Mutating a minibinder against a bacterial NUDIX protein

The target is a bacterial NUDIX domain-containing protein.

Target sequence: MSTRQYPSRPFVGVGGIVFIDGRVVLVKRRHEPLAGQWSLPGGAIELGETLHEGLRRELREEIGIETSVGPLVELFDRITHDTEGRVRYHYVLADYLCHHLSGELRPGSDAEAVALADPADLSSYAVTKTATAVIRRAVDLAVQGESPGSHRDR

Starting binder sequence: SDEEENARDNQRLTKIDAAIFLTRSALKKAEESGGDEGLIARLKKILRILKRLAAAVKRRLRRRQ

The two are predicted to dock like this:
């Protein structure tokens, strides 16, 4: 078991807003620090992977499906400090809208459970405020058809 | 190119998933109001069509991966 605590540099993480039949996939985390909490599937990329390659690998491992990676929804920092002001966790996170291609949802070894959630009603899952915001942004982009990272005003 | 076609098919899936979400929302509201049976039947038909369209796009994407 490895921990990402007190790193010598930031990790690059990827997450997927995976739509299946108009619902979004959530995973219940098996391991600390977030054991028992629902979040978007994903994880840190490995050396030599592109963001898309790492995300597809994580989705296969965590939820058992093949996906197509769509537009970037949000790129943001997640920095957590301990009580002494030291940086305990530091991630740069890239969350992508994704589409299910094949395979049946099942929890992988790193996930306790998976669920299909209505993006309009996430309250029963107690997902983080950040995850809620990213999911809502993904739905808005899907309805409007715009890509945030490559769009230019005209 | 395969990249351009994948991007186009991803855009199609994004639109189809959005349409499914909106149609499911409308269906839920119609059912909760004790609603118009004709509207409910049309919304269910739209969902069936959208799922078939999604399946066709997914098949193309799988073949290119």
């Amino acid at each position: 078991m490895s921990t990402r605590q007190y790193p010598s540099r930031p990790f690059v993480g990827v997450g997927g807003i995976v739509f299946i039949d108009g619902r979004v996939v959530l995973v219940k985390r098996r391991h600390e620090p977030l054991a028992g909490q629902w979040s978007l599937p994903g994880g840190a990329i490995e050396l030599g992977e592109t963001l898309h390659e790492g995300l597809r690998r994580e989705l296969r491992e965590e939820i058992g499906i093949e996906t197509s990676v769509g537009p970037l929804v949000e790129l943001f920092d997640r920095i957590t400090h301990d009580t002494e002001g030291r940086v305990r966790y530091h991630y740069v996170l890239a969350d992508y809208l994704c589409h299910h291609l094949s395979g049946e949802l099942r929890p992988g070894s790193d996930a306790e459970a998976v669920a299909l959630a209505d993006p309009a009603d996430l309250s029963s899952y107690a997902v983080t405020k950040t995850a809620t915001a990213v999911i809502r942004r993904a739905v808005d982009l899907a309805v409007q058809g715009e890509s945030p990272g490559s769009h230019r005003d005209r | 190119s395969d990249e351009e076609e994948n991007a186009r098919d991803n855009q199609r899936l994004t639109k189809i998933d959005a349409a499914i979400f909106l149609t499911r929302s409308a269906l839920k509201k119609a059912e909760e109001s004790g609603g118009d049976e004709g509207l409910i039947a049309r919304l269910k038909k739209i969902l069936r069509i959208l799922k078939r369209l999604a399946a066709a796009v997914k098949r193309r994407l799988r073949r290119r991966q």

Nothing here is measured in a lab: every structure and every outcome is a computed prediction.

The first candidate puts arginine in place of Lys58, in the binder's second helix. Owing to this mutation, the predicted complex weakens sharply. The lysine hydrogen-bonds to the backbone of the target's His100 and rests against both His100 and Leu101. Arginine keeps the bond and the Leu101 contact but loses the packing on His100. Its broader tip may fit this strand less well, though that seems a small change for so large a drop. The starting design remains the reference, the best design so far, on which each new candidate is built.

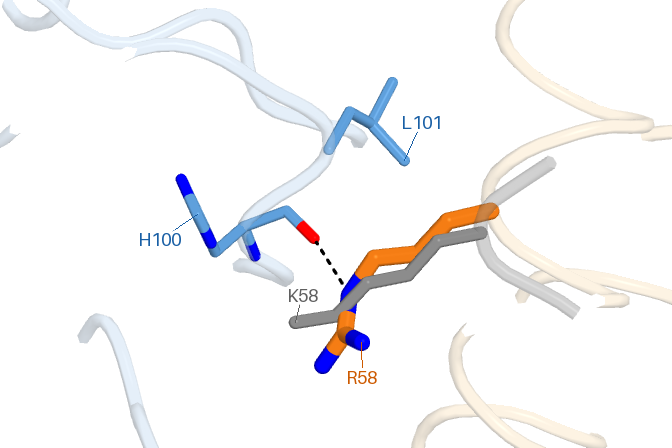
Arginine in place of Lys58 beside the target's His100 and Leu101, with the old side chain gray, the new one orange and target residues blue. In every panel, a dashed line is a polar contact in that particular model; the text counts only contacts that most of the models share.

The next candidate has arginine in place of Lys51, also in the second helix. After this mutation, the binder is predicted to gain affinity over the reference. The lysine only grazes Asp21, on a target loop, whereas arginine forms a salt bridge with it, probably helped by its longer reach. The binder's Ile20 and Phe21 also settle against the target's Gly22, and its Asp17 against the target's His99. Arg51 is carried forward.

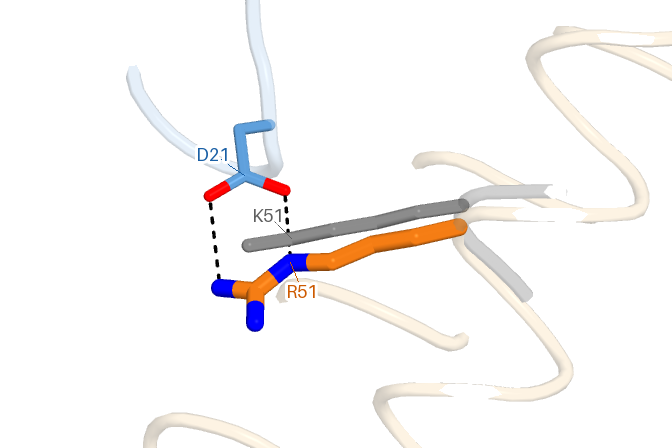
Arginine in place of Lys51, with the target's Asp21.

For the variant with leucine in place of Ala18, in the first helix, we'd expect weaker binding than the reference's. Both side chains lie against Ala142 and Val143 on a target helix, so the extra bulk finds no new partner. Meanwhile the binder's Phe21 loses contact with the target's Val139. The likely reading is that space is tight here and leucine props the helices apart. Alanine stays.

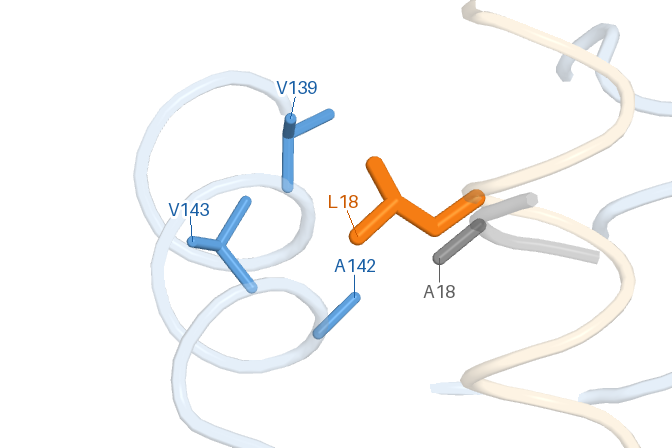
Leucine in place of Ala18, with the target's Val139, Ala142 and Val143.

A binder with alanine in place of Arg8 is a comparable hit to the reference in the prediction. Neither residue, early in the first helix, makes lasting contact with the target, so the long charged side chain appears dispensable. A tie leaves the reference unchanged.

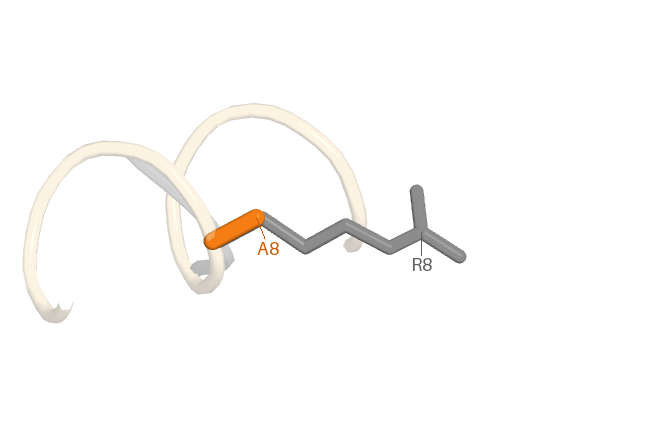
Alanine in place of Arg8, with no target residue near enough to draw.

With alanine in place of Asp17 and glutamine in place of Arg24, both in the first helix, the binder is predicted to hold the target far more loosely than the reference does. In the reference, Asp17 sits against the target's Phe19 and His99 and hydrogen-bonds to that histidine. Arg24 forms a salt bridge with the target's Asp21, while lying close to the like-charged Arg23. The variant cannot be placed on the target with any confidence, so its contacts are unknown, and this candidate alone cannot say which mutation is responsible. Both are dropped.

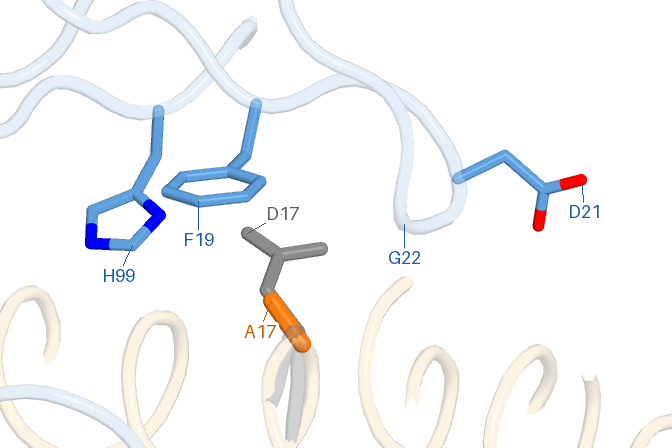
Alanine in place of Asp17, with the variant laid onto the earlier design's pose beside the target's Phe19, Asp21, Gly22 and His99.

Leucine in place of Asp17, again with glutamine in place of Arg24, is predicted to bind on par with the reference. Leucine gives up the bond to His99 but nestles against the target's Phe19 and Leu97. Gln24 only brushes the target's Asp21 and Gly22, and the binder's Ile20 loses its contacts with them. This candidate differs from the previous one only at position 17, which suggests that, at least alongside Gln24, alanine is too small there and hydrophobic packing can stand in for a hydrogen bond. The reference keeps Asp17 and Arg24.

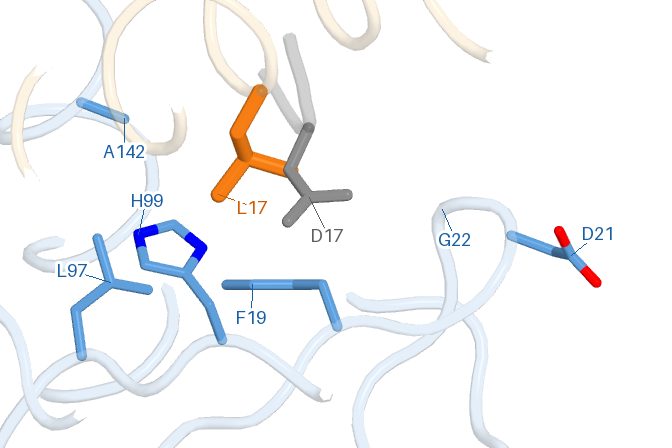
Leucine in place of Asp17, with the target's Phe19, Asp21, Gly22, Leu97, His99 and Ala142.

Owing to isoleucine in place of Phe21, in the first helix, the modelled complex strengthens. The phenylalanine ring spreads over the target's Gly22, Pro119, Ala120 and Val139. Isoleucine keeps Gly22 and Val139, leaves the other two, and picks up the target's Phe19. The binder's Asp17 stops packing against His99 but keeps its hydrogen bond. A compact, branched side chain seems to fit this hydrophobic patch better than a wide ring. This candidate becomes the reference.

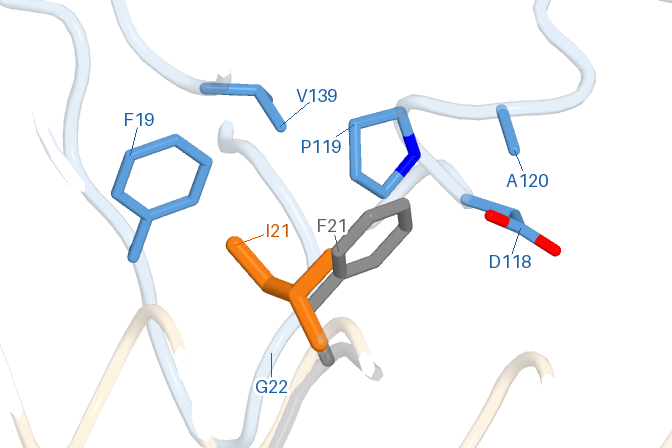
Isoleucine in place of Phe21, with the target's Phe19, Gly22, Asp118, Pro119, Ala120 and Val139.

With isoleucine in place of Leu61, near the end of the second helix, the binder should match the reference in predicted affinity. Either side chain leans on the target's Leu101, so this hydrophobic contact apparently tolerates a change in branching. Leu61 is retained.

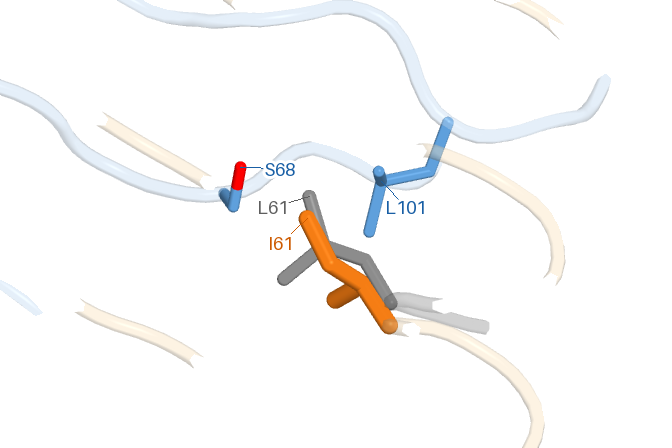
Isoleucine in place of Leu61, with the target's Ser68 and Leu101.

For the variant with asparagine in place of Asp17, we'd expect binding to be weaker than the reference's. Asparagine keeps both the Phe19 contact and the hydrogen bond to His99. The visible change is at the binder's Lys58, which trades its bond to the backbone of the target's His100 for one to the side chain, and lets go of Leu101. That shift may matter, since lost charge alone is a doubtful explanation when neutral leucine was tolerated here alongside Gln24. Aspartate stays.

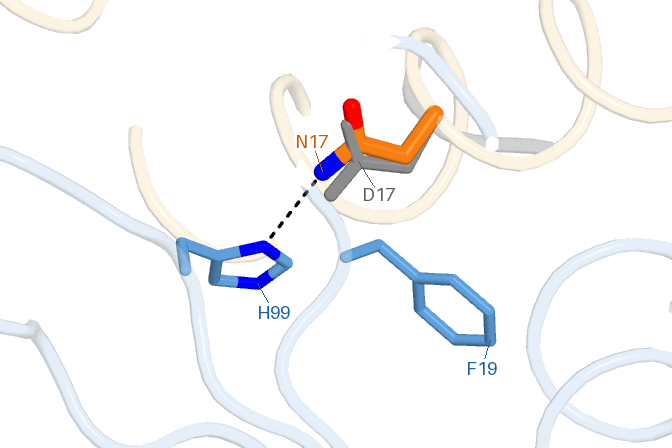
Asparagine in place of Asp17, with the target's Phe19 and His99.

A binder with glutamate in place of Lys15, in the first helix, comes out as a weaker predicted hit than the reference. Lysine just skims the target's Ala142, and glutamate has no persistent partner. Reversing the charge could affect longer-range electrostatics, but the contacts do not explain the loss. The mutation is discarded.

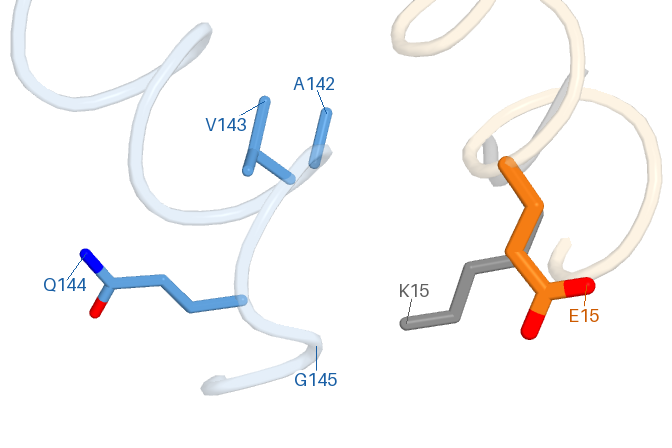
Glutamate in place of Lys15, with the target's Ala142, Val143, Gln144 and Gly145.

With methionine in place of Gln65, the binder's C-terminal residue, it is expected to hold the target about as tightly as the reference does. Glutamine makes only glancing contact with the target's Thr67, Ser68 and Leu101, while methionine packs against Leu101. Chain ends tend to be mobile, which may be why the added packing brings no clear benefit. Gln65 remains.

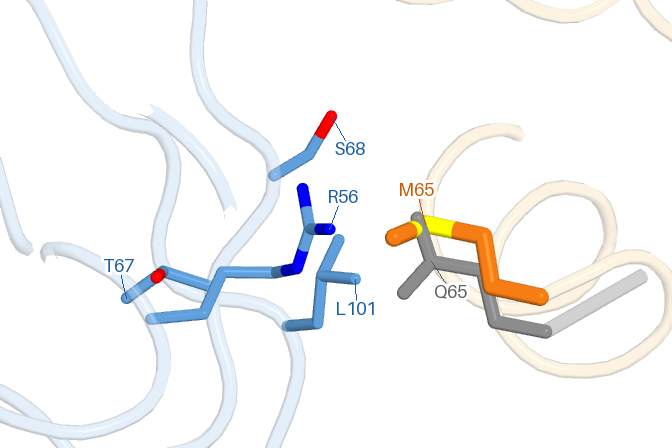
Methionine in place of Gln65, with the target's Arg56, Thr67, Ser68 and Leu101.

Glutamate in place of Asp17, together with glycine in place of Ala18, is predicted to make a better binder than the reference. One carbon longer than aspartate, glutamate lies against the target's Phe19 and His99 and reaches the backbone of Asp21 and Gly22, bonding there instead of to the histidine. Loop backbone amides are natural partners for a carboxylate. Glycine all but withdraws from the target's Ala142 and Val143, and the backbone of the binder's Thr14 gains a hydrogen bond to His99. Removing the methyl group may let the helix sit closer, but neither mutation is tested alone, so the credit belongs to the pair. Both enter the reference.

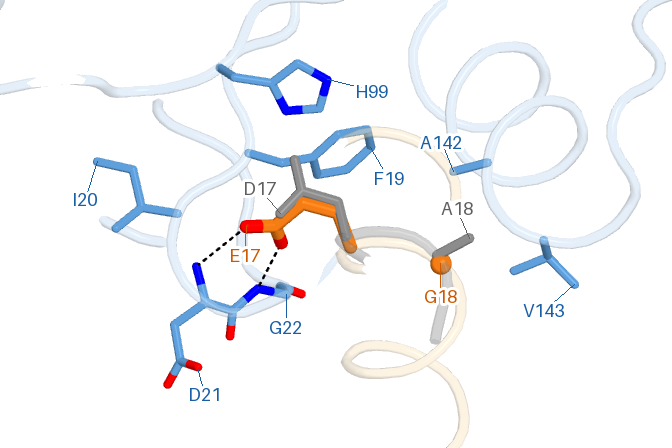
Glutamate in place of Asp17 and glycine in place of Ala18, with the target's Phe19, Ile20, Asp21, Gly22, His99, Ala142 and Val143.

With arginine in place of Leu53, the predicted complex holds together much as before. This second-helix position has no regular contact with the target in either form, which probably explains why such different chemistry makes so little difference. The reference stands.

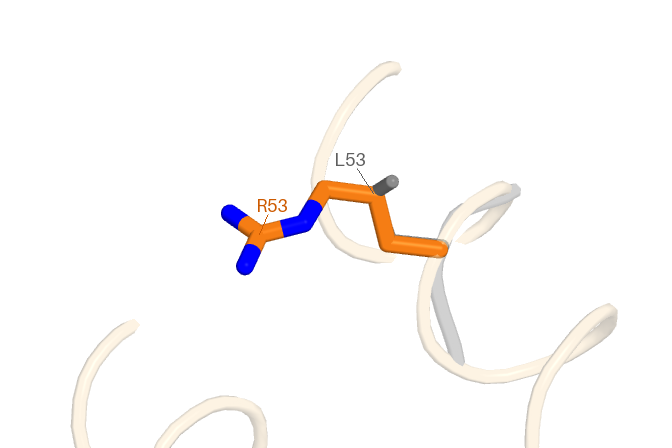
Arginine in place of Leu53, with no target residue within drawing range.

After alanine goes in place of Arg42 and valine in place of Ile49, the binder shows about the same computed affinity as the reference. Both positions are in the second helix, and neither engages the target before or after. The binder's Arg51 adds packing against the target's Asp21, without evident benefit. Neither mutation is kept.

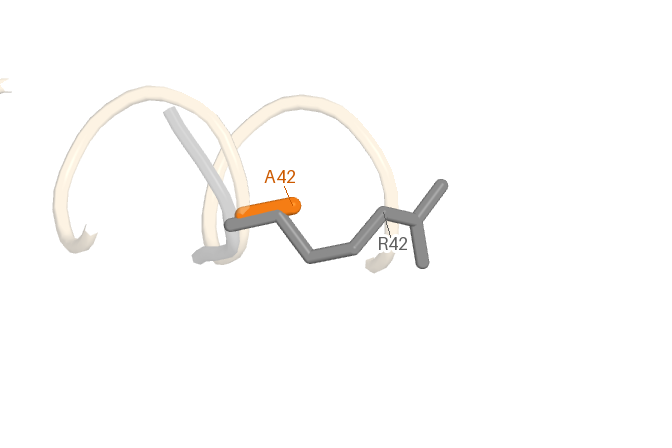
Alanine in place of Arg42, with no target residue close enough to show.

For the variant with glutamate in place of Arg63, we'd expect binding on par with the reference's. Neither side chain, late in the second helix, keeps hold of the target, and Arg51 again gains packing on the target's Asp21. Unlike the charge reversal at the binder's Lys15, this one appears harmless. Arg63 stays.

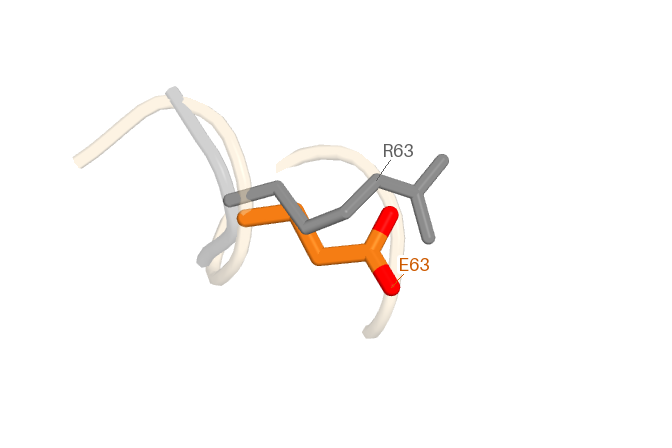
Glutamate in place of Arg63, with no target residue nearby to draw.

A binder with phenylalanine in place of Glu17 and alanine in place of Lys58 is a weaker predicted hit than the reference. The ring touches the target's Phe19, Gly22 and Ala142, but leaves His99 and cannot make glutamate's bonds to the loop backbone. Alanine still meets Leu101 but loses His100. The binder's Ile20 also slips off the target's Asp21, and Ile21 off Phe19 and Gly22. Both mutations remove hydrogen bonds, so either or both could be responsible, and neither is adopted.

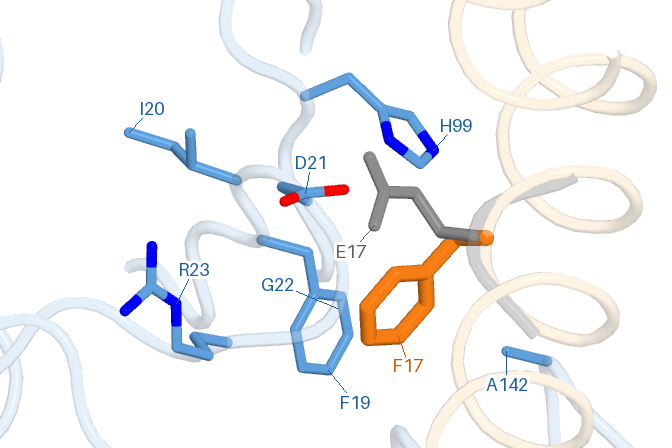
Phenylalanine in place of Glu17, with the target's Phe19, Ile20, Asp21, Gly22, Arg23, His99 and Ala142.

The best design overall carries Glu17, Gly18, Ile21 and Arg51. It is predicted to bind far better than the starting design, with a confidently modelled interface.

Final binder sequence: SDEEENARDNQRLTKIEGAIILTRSALKKAEESGGDEGLIARLKKILRILRRLAAAVKRRLRRRQ

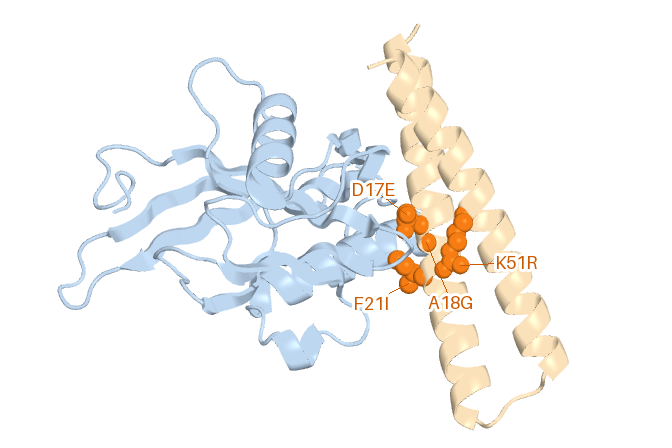
The whole final complex, with the target pale blue, the binder pale orange and side chains that differ from the start as orange spheres.

Against this target, the predictions favor a binder that surrounds the loop at Asp21 and Gly22. That means arginine at binder position 51 for a salt bridge, glutamate at 17 to reach the loop backbone, paired with glycine at 18, and a compact hydrophobic side chain at 21 against the target's Phe19 and Val139. The binder's Arg24 also pairs with Asp21, though glutamine is tolerated alongside Leu17.

Along the target strand from His99 to Leu101, the predictions favor lysine at binder position 58 and accept leucine or isoleucine at 61. The binder's Leu13, Thr14 and Arg62 also contact this strand, while Asn10 bonds to the target's Ser68 and Val69, Ile20 meets Asp21, and Leu22 meets Val143, although none of these binder positions is varied.

The predictions disfavor a bulky leucine at binder position 18, arginine at 58, asparagine at 17 and glutamate at 15, as well as Ala17 with Gln24 and Phe17 with Ala58. The mutations tried at positions 8, 42, 49, 53, 63 and 65 make little predicted difference.